Student: What surface of the target does this antibody Fv cover?

Tutor: It covers a patch of helices and loops on a DUF1292 domain-containing protein from Bacillaceae, where acidic side chains lie among hydrophobic, polar and basic ones. All structures and outcomes here are computed, and none is measured.

Student: The target sequence is: MKNHRYLLKDDFQAEDLAEDLKVQLEVNRFDNYTITPVASRNELIVQVPDAAGDLEDTVDQFMVDYHKGKMLE

The starting design is: VH: QVQLVQSGAEVKKPGASVKVSCKASGYTFTTGLSHWVRQAPGQGLEWMGRIIIRSSKAKYAPRLQDRVTMTRDTSTSTVYMELSSLRSEDTAVYYCARGLFGSELYWGQGTTVTVSS VL: DVVMTQSPLSLPVTLGQPASISCKSSQSLLYSEKYTLLNWFQQRPGQSPRRLIYWASNRASGVPDRFSGSGSGTDFTLKISRVEAEDVGVYYCMQTIELPYTFGQGTRLEIK

Modelled complex:
């Protein structure tokens, strides 16, 4: 499992965005991931399997207009 | 395949309000952002605000904050922008733009609002 | 508000020649030493805008590779390597680092 940690732009809330991403991934029939909002740091943590290229790409594309920093853990 | 269809042109008097709609065609969208951008005749683009579709939380440009309201109806995949206390300088083409994925934005065809006495 | 300043405002270009458009921001658009929150949009005559470039240098889906973006901090450039007739229109830069989001004044590209 890999952790994608996104620091959100100030005008977005982690909890709201987590719900949006969850819906988007469900609509695209992805599974086997975890989305964790961290309100105190205004971050979104997305855990994905190591070999989940399509899922990673989908999350990255979704996040483009929402984040201002990303770390892979 | 995804299209945003906006409501038709409007002619308004100063002091009135206008409500512009923007409907997603082909799919029902329940997530993402919808932006509104306007362009006065011969002028550049001005960002007016955005609404988060799922939560209906909106942020507006401070210059318009007292006069603009953005709402949505998720059952019809439609977002609305209402601008009140219209002035002649509000004459513009109003665009909705909606992001499905961050790298790609879908734009409506634009709605012309003319404010004249 | 972050002020975005474009130059030139009018850009006549010969078909097949390169074009270059400058955009300067009143403050840095760089976040976390890695992400530069600058977009470029194209508006063809009579059409809605479309996004060409996000994060200063990434082409949006479906955008031809003759378009490229560069720059960091406060100075940015959009380049068209070989101008085609369909490239006629107005080009805008836009920052998304803070509210309100703001556009440059636009650069009108015309074929001479």
């Amino acid at each position: 499992m890999k952790n994608h940690r996104y620091l959100l732009k100030d005008d977005f809330q982690a909890e709201d965005l987590a719900e949006d991403l969850k819906v988007q991934l469900e609509v695209n029939r992805f599974d086997n991931y975890t989305i964790t909002p961290v309100a105190s740091r205004n971050e979104l943590i997305v855990q994905v399997p190591d070999a989940a290229g399509d899922l990673e790409d989908t999350v990255d594309q979704f996040m483009v207009d929402y984040h201002k920093g990303k770390m892979l853990e | 395949q995804v299209q945003l269809v906006q409501s038709g042109a409007e002619v308004k008097k100063p002091g009135a309000s206008v409500k512009v709609s923007c409907k997603a065609s082909g799919y029902t969208f329940t997530t993402g952002l919808s932006h509104w951008v306007r362009q006065a005749p011969g002028q550049g683009l001005e960002w007016m605000g955005r609404i988060i579709i799922r939560s209906s939380k909106a942020k507006y440009a401070p210059r318009l904050q007292d006069r603009v309201t953005m709402t949505r109806d998720t059952s019809t995949s439609t977002v609305y922008m209402e601008l009140s206390s219209l002035r002649s300088e509000d004459t513009a083409v109003y665009y909705c733009a909606r992001g499905l994925f961050g790298s790609e934005l879908y734009w409506g065809q634009g709605t012309t609002v003319t404010v004249s006495s | 508000d972050v002020v975005m300043t474009q130059s030139p405002l009018s850009l006549p270009v010969t078909l097949g020649q390169p074009a270059s458009i400058s955009c300067k921001s009143s403050q840095s658009l760089l976040y976390s030493e890695k992400y530069t929150l600058l977009n470029w949009f194209q508006q063809r005559p009579g059409q809605s805008p479309r996004r060409l470039i996000y994060w200063a240098s990434n082409r949006a889906s479906g955008v031809p590779d003759r378009f490229s973006g560069s720059g960091s901090g406060t100075d940015f450039t959009l380049k068209i390597s070989r101008v085609e007739a369909e490239d006629v229109g107005v080009y805008y830069c836009m920052q998304t680092i803070e509210l309100p989001y703001t556009f440059g004044q636009g650069t009108r590209l015309e074929i001479k």

How do we tell the residues apart?

Tutor: Binder residues carry VH or VL, and the rest belong to the target. Numbering is sequential along each chain, with no antibody scheme. Each trial mutates the working design, the best so far.

Student: Is VH G102H a gain-of-affinity mutation?

Tutor: No, it reduces predicted affinity. VH Gly102, in CDR-H3, makes a backbone-to-backbone hydrogen bond with Gln61. With histidine there is no reliable binding pose, so the cause is uncertain, but this close approach may leave little room for a side chain. Glycine stays.

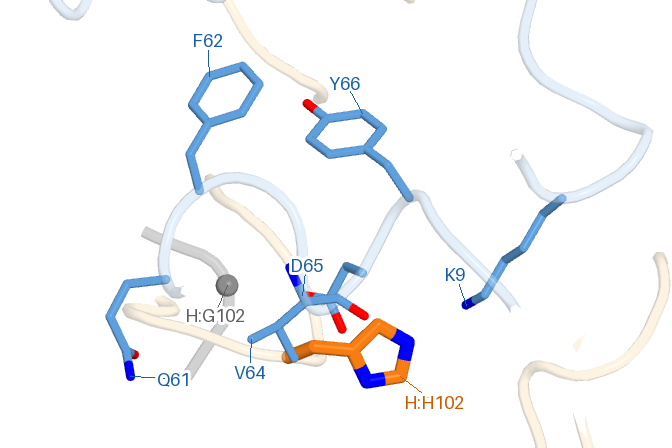
VH G102H laid onto the earlier pose near Gln61 and Asp65, with the old residue gray, the new side chain orange and target residues blue. Throughout, dashed lines are the polar contacts of just the one model drawn; the description keeps to bonds found in a majority of the models.

Student: Does binding rise after VH R54F?

Tutor: No, predicted binding falls sharply. VH Arg54 in CDR-H2 rests against Glu19 and Asp20, while the phenylalanine variant cannot be placed with confidence. A positive charge probably suits this acidic stretch much better than a nonpolar ring, and arginine is kept.

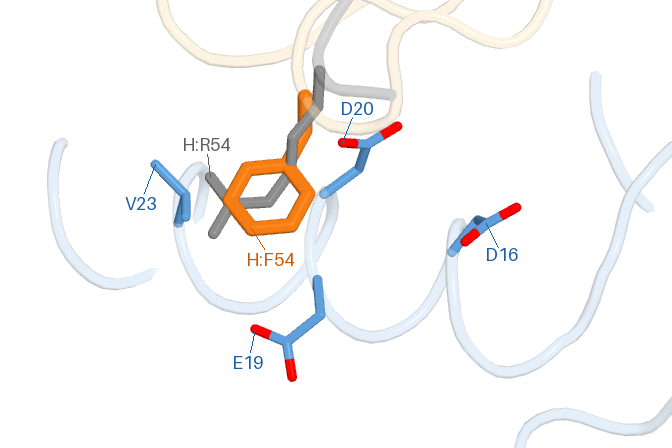
VH R54F with target Asp16, Glu19, Asp20 and Val23.

Student: Relative to the working design, is VH G102Y a tighter or a looser binder?

Tutor: Much looser, by prediction, so it is dropped. No dependable pose shows what becomes of the backbone bond to Gln61. Tyrosine is larger than histidine and fares worse, which fits a shortage of space in this arrangement.

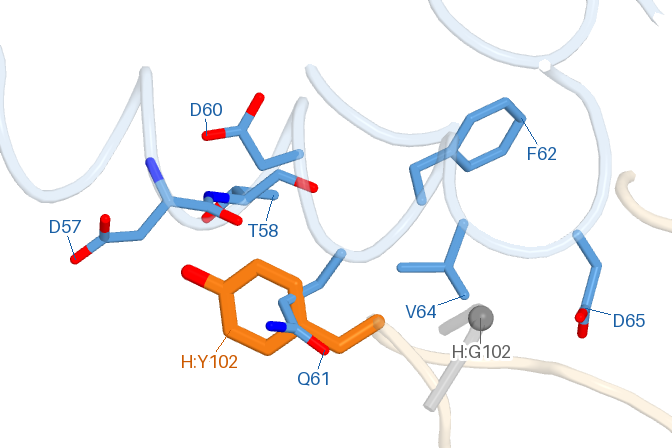
VH G102Y laid onto the earlier pose, with target Asp60, Gln61 and Val64.

Student: What's the verdict on VL Y35D?

Tutor: Neutral, with modelled binding about unchanged. VL Tyr35 in CDR-L1 lies against His67, Gly69 and Lys70. Aspartate instead touches Lys68 and Gly69 and hydrogen-bonds to the Lys70 backbone, while VL Trp55 loses contact with Val64. The gains and losses may cancel, and tyrosine remains.

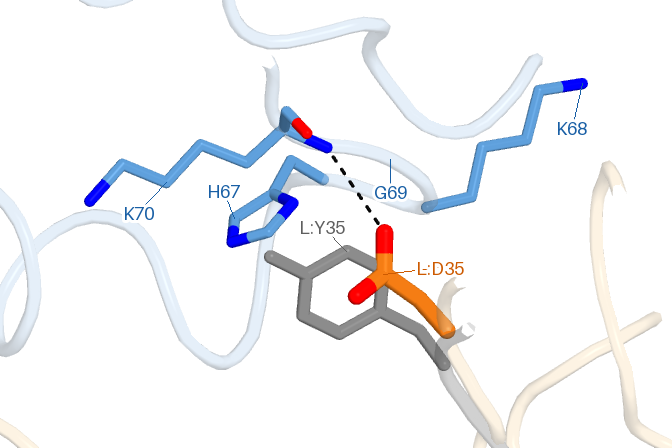
VL Y35D with target His67, Lys68, Gly69 and Lys70.

Student: What is the expected outcome of VH T31S?

Tutor: Binding is likely to be badly impaired. VH Thr31 in CDR-H1 sits against Asp20 and Val23 and hydrogen-bonds to Gln24. Serine keeps the hydroxyl but lacks the methyl group, and its variant has no trustworthy pose. The methyl may supply packing or hold the hydroxyl in position. Threonine stays.

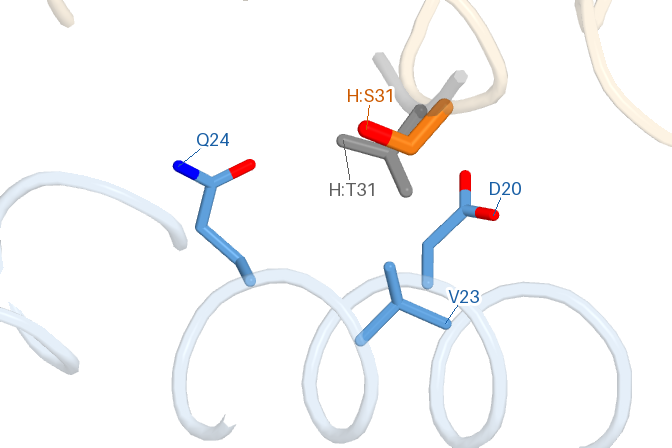
VH T31S laid onto the earlier pose, with target Asp20, Val23 and Gln24.

Student: Does VH G99K bring a gain in affinity?

Tutor: Yes, predicted affinity improves. VH Gly99 in CDR-H3 has no consistent target contact. Lysine reaches Asp65 and Tyr66, forming a salt bridge with Asp65 and a hydrogen bond to the Phe62 backbone. Elsewhere, VH Ser103 gains a backbone bond with Gln61 and contact with Val64, and VL Tyr31 gains a hydrogen bond to Lys68. Pairing a long, positive side chain with an acid plausibly drives the gain. The mutation joins the working design.

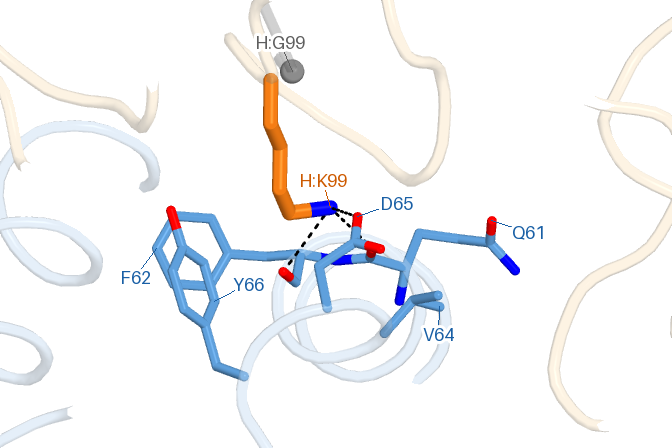
VH G99K with target Phe62, Asp65 and Tyr66.

Student: Does binding go up with VH T31N?

Tutor: No, computed binding falls steeply, and the mutation is discarded. Threonine still lies against Asp20 and Val23, whereas the asparagine variant's placement is unresolved. Like serine, asparagine lacks threonine's methyl-bearing branch, so the shape at this spot appears to matter.

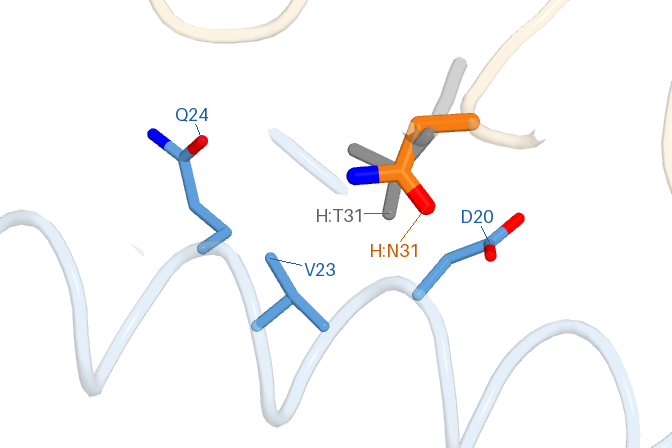
VH T31N with target Asp20, Val23 and Gln24.

Student: Is the VH R50K variant tighter or looser than the working design?

Tutor: It is predicted to be far looser. VH Arg50 in CDR-H2 forms a salt bridge with Asp11 and a hydrogen bond to its backbone. Lysine preserves the charge, yet yields no convincing pose. Arginine's longer reach and broad guanidinium group may be needed to engage both parts of Asp11, and it stays.

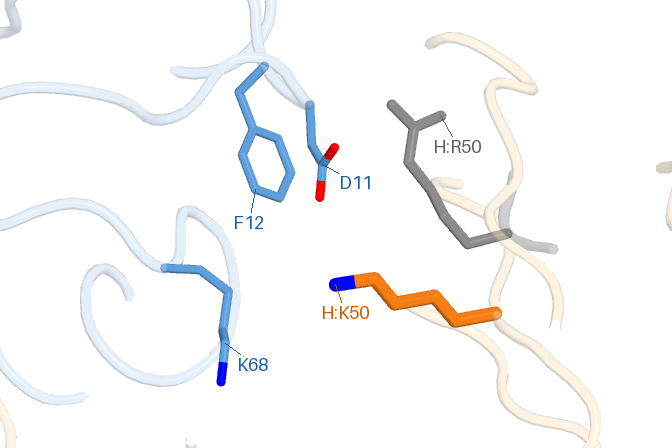
VH R50K with target Asp11, Phe12 and Lys68.

Student: What's the verdict on VH S103L?

Tutor: Unfavourable, with weaker predicted binding. VH Ser103 in CDR-H3 hydrogen-bonds with Gln61, including backbone to backbone, and nestles against Gln61 and Val64. Leucine keeps only the packing against Gln61. VH Lys99 also loses packing against Asp65 and Tyr66, and VH Phe101 leaves Gln24. New contacts, including a salt bridge from VH Lys59 to Asp11, apparently fail to compensate. The small polar serine seems to seat this loop better and is retained.

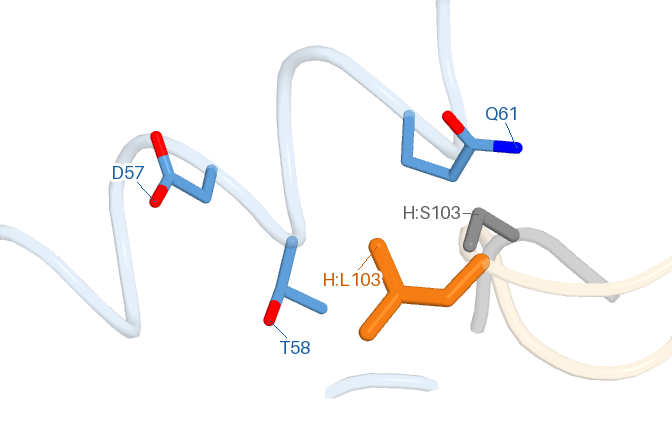
VH S103L, with the old binder laid onto the new pose, near target Asp57, Thr58 and Gln61.

Student: What outcome is expected for VL Y31L?

Tutor: Binding is expected to improve. VL Tyr31 in CDR-L1 touches Leu7 and Lys68 and hydrogen-bonds to the latter. Leucine instead meets Val64 and His67, and the binder shifts on the target. VL Lys34 gains a salt bridge with Asp57, VL Tyr35 a hydrogen bond to Asp60, and VH Lys59 contact with Asp11. In exchange, VH Lys99 loses its Phe62 bond and Tyr66 contact, and VH Phe101 loses Gln24. The smaller hydrophobic residue may let CDR-L1 settle against the helix bearing Val64. This becomes the working design.

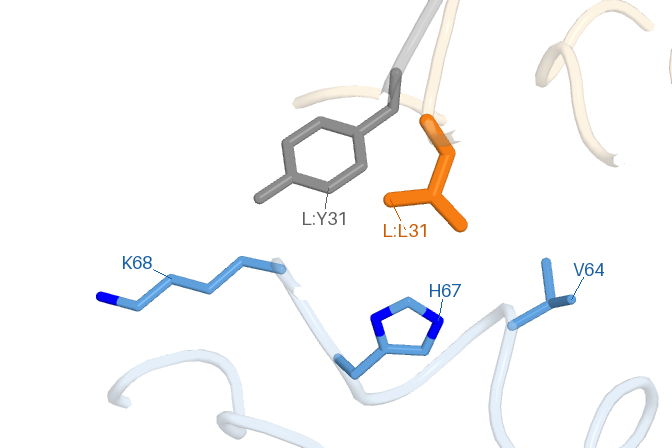
VL Y31L, with the old binder laid onto the new pose, near target Val64, His67 and Lys68.

Student: In this shifted pose, is VH T31N a gain-of-affinity mutation?

Tutor: No, it lowers modelled affinity. Threonine touches both Asp20 and Val23, but asparagine keeps only Asp20, and the backbone of VH Gly32 loses its hydrogen bond to Asp20. This supports the idea that threonine's compact branch suits Val23, and threonine is kept.

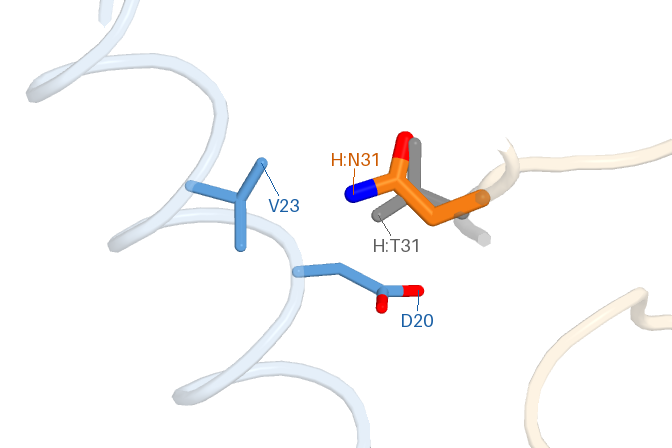
VH T31N with target Asp20 and Val23.

Student: Does binding rise after VH G102H in the current working design?

Tutor: No, predicted binding stays about flat. VH Gly102 now has no persistent target contact. Histidine leans on Gln61 and hydrogen-bonds to it, and VH Phe101 gains Thr58, but the salt bridge from VL Lys34 to Asp57 disappears. The shift may have made room for a ring that was costly earlier. Without a net gain, glycine stays.

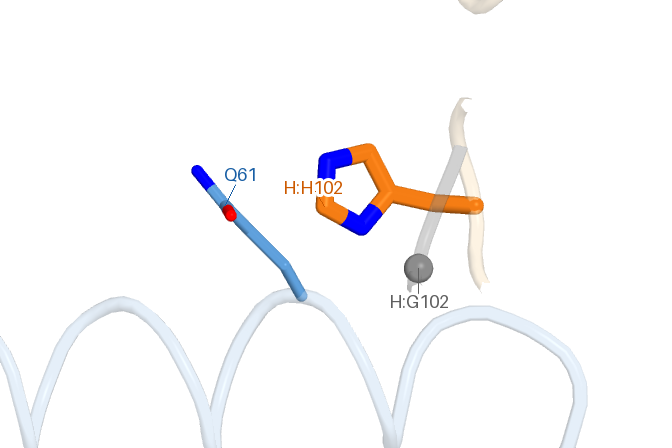
VH G102H with target Gln61.

Student: Does VH K59R make a tighter or a looser binder?

Tutor: Neither; computed affinity roughly matches the working design. VH Lys59 in CDR-H2 touches Asp11, and arginine keeps that contact and adds a salt bridge. The contacts don't explain why this brings no benefit, though VH Arg50 may already satisfy that charge. Lysine remains.

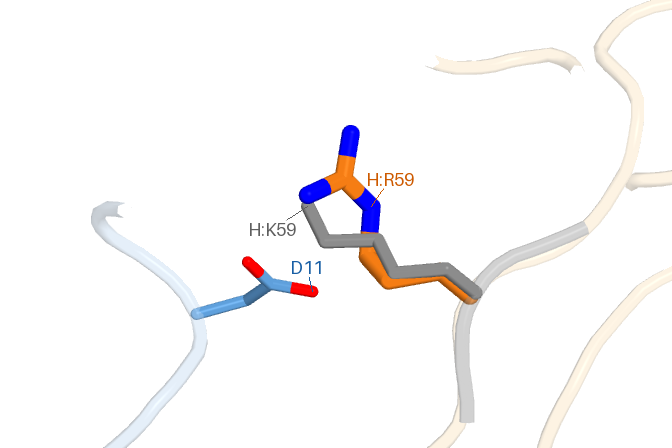
VH K59R with target Asp11.

Student: And the verdict on VL Y35L?

Tutor: Strongly unfavourable, with much weaker predicted binding. VL Tyr35 now hydrogen-bonds to Asp60 and lies across Asp60, Gln61 and Val64. Leucine only grazes Val64 and His67. Despite some new contacts elsewhere, VL Leu31 loses Val64, VH Arg54 loses Glu19, and VH Gly32 loses its bond to Asp20. Aspartate was tolerated here before the shift, but the present pose seems to depend on tyrosine's ring and hydroxyl, so tyrosine stays.

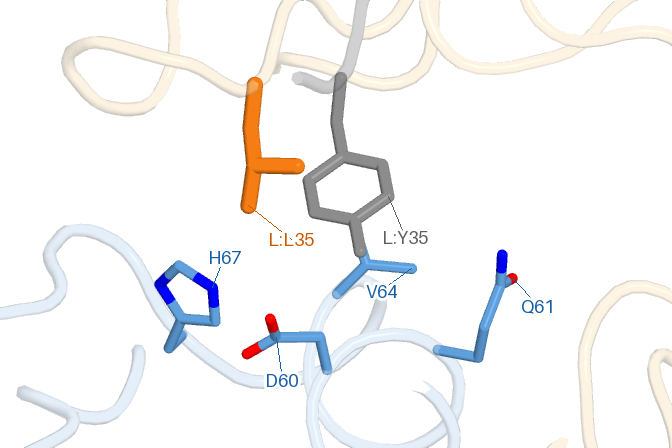
VL Y35L with target Asp60, Gln61, Val64 and His67.

Student: What should we expect from VH I52M?

Tutor: Binding is predicted to improve. VH Ile52 in CDR-H2 touches only Phe12, whereas methionine also reaches Asp16 and Leu17. VH Ser55 gains contact with Asp16 too. The longer, flexible side chain probably fills this partly hydrophobic spot well enough to outweigh a new close approach between the positive charges of VH Arg50 and target Lys9. The mutation is carried forward.

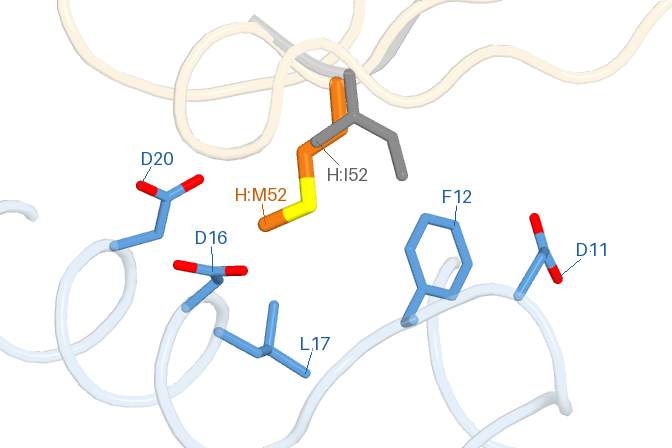
VH I52M with target Phe12, Asp16 and Leu17.

Student: Which design is best overall?

Tutor: The one with VH G99K + VH I52M + VL Y31L. It is predicted to bind far better than the start, and its interface is modelled with confidence. Its sequence is: VH: QVQLVQSGAEVKKPGASVKVSCKASGYTFTTGLSHWVRQAPGQGLEWMGRIMIRSSKAKYAPRLQDRVTMTRDTSTSTVYMELSSLRSEDTAVYYCARKLFGSELYWGQGTTVTVSS VL: DVVMTQSPLSLPVTLGQPASISCKSSQSLLLSEKYTLLNWFQQRPGQSPRRLIYWASNRASGVPDRFSGSGSGTDFTLKISRVEAEDVGVYYCMQTIELPYTFGQGTRLEIK

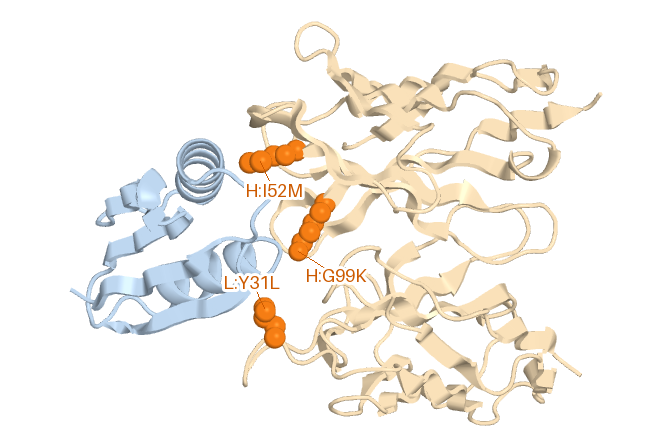
The whole final complex, with the target pale blue, the binder pale orange and side chains that differ from the start as orange spheres.

Student: So what does this target want from a binder?

Tutor: The predictions favour positive side chains facing its acids: VH Arg50 at Asp11, VH Arg54 at Asp20, VH Lys99 at Asp65 and, though it was never varied, VL Lys34 at Asp57. They also favour well-fitted hydrophobic residues, with methionine at VH 52 against Phe12 and Leu17, and leucine at VL 31 against Val64. Threonine suits VH 31 beside Val23, small polar serine suited VH 103 when tried before the shift, and the final pose calls for tyrosine at VL 35 beside Asp60.

They disfavour lysine at VH 50, phenylalanine at VH 54, serine or asparagine at VH 31, and leucine at VH 103 or VL 35. Rings at VH 102 are neutral at best. Since what VH 102 and VL 35 tolerate appears to depend on the pose, a mutation is worth reconsidering whenever the binder shifts.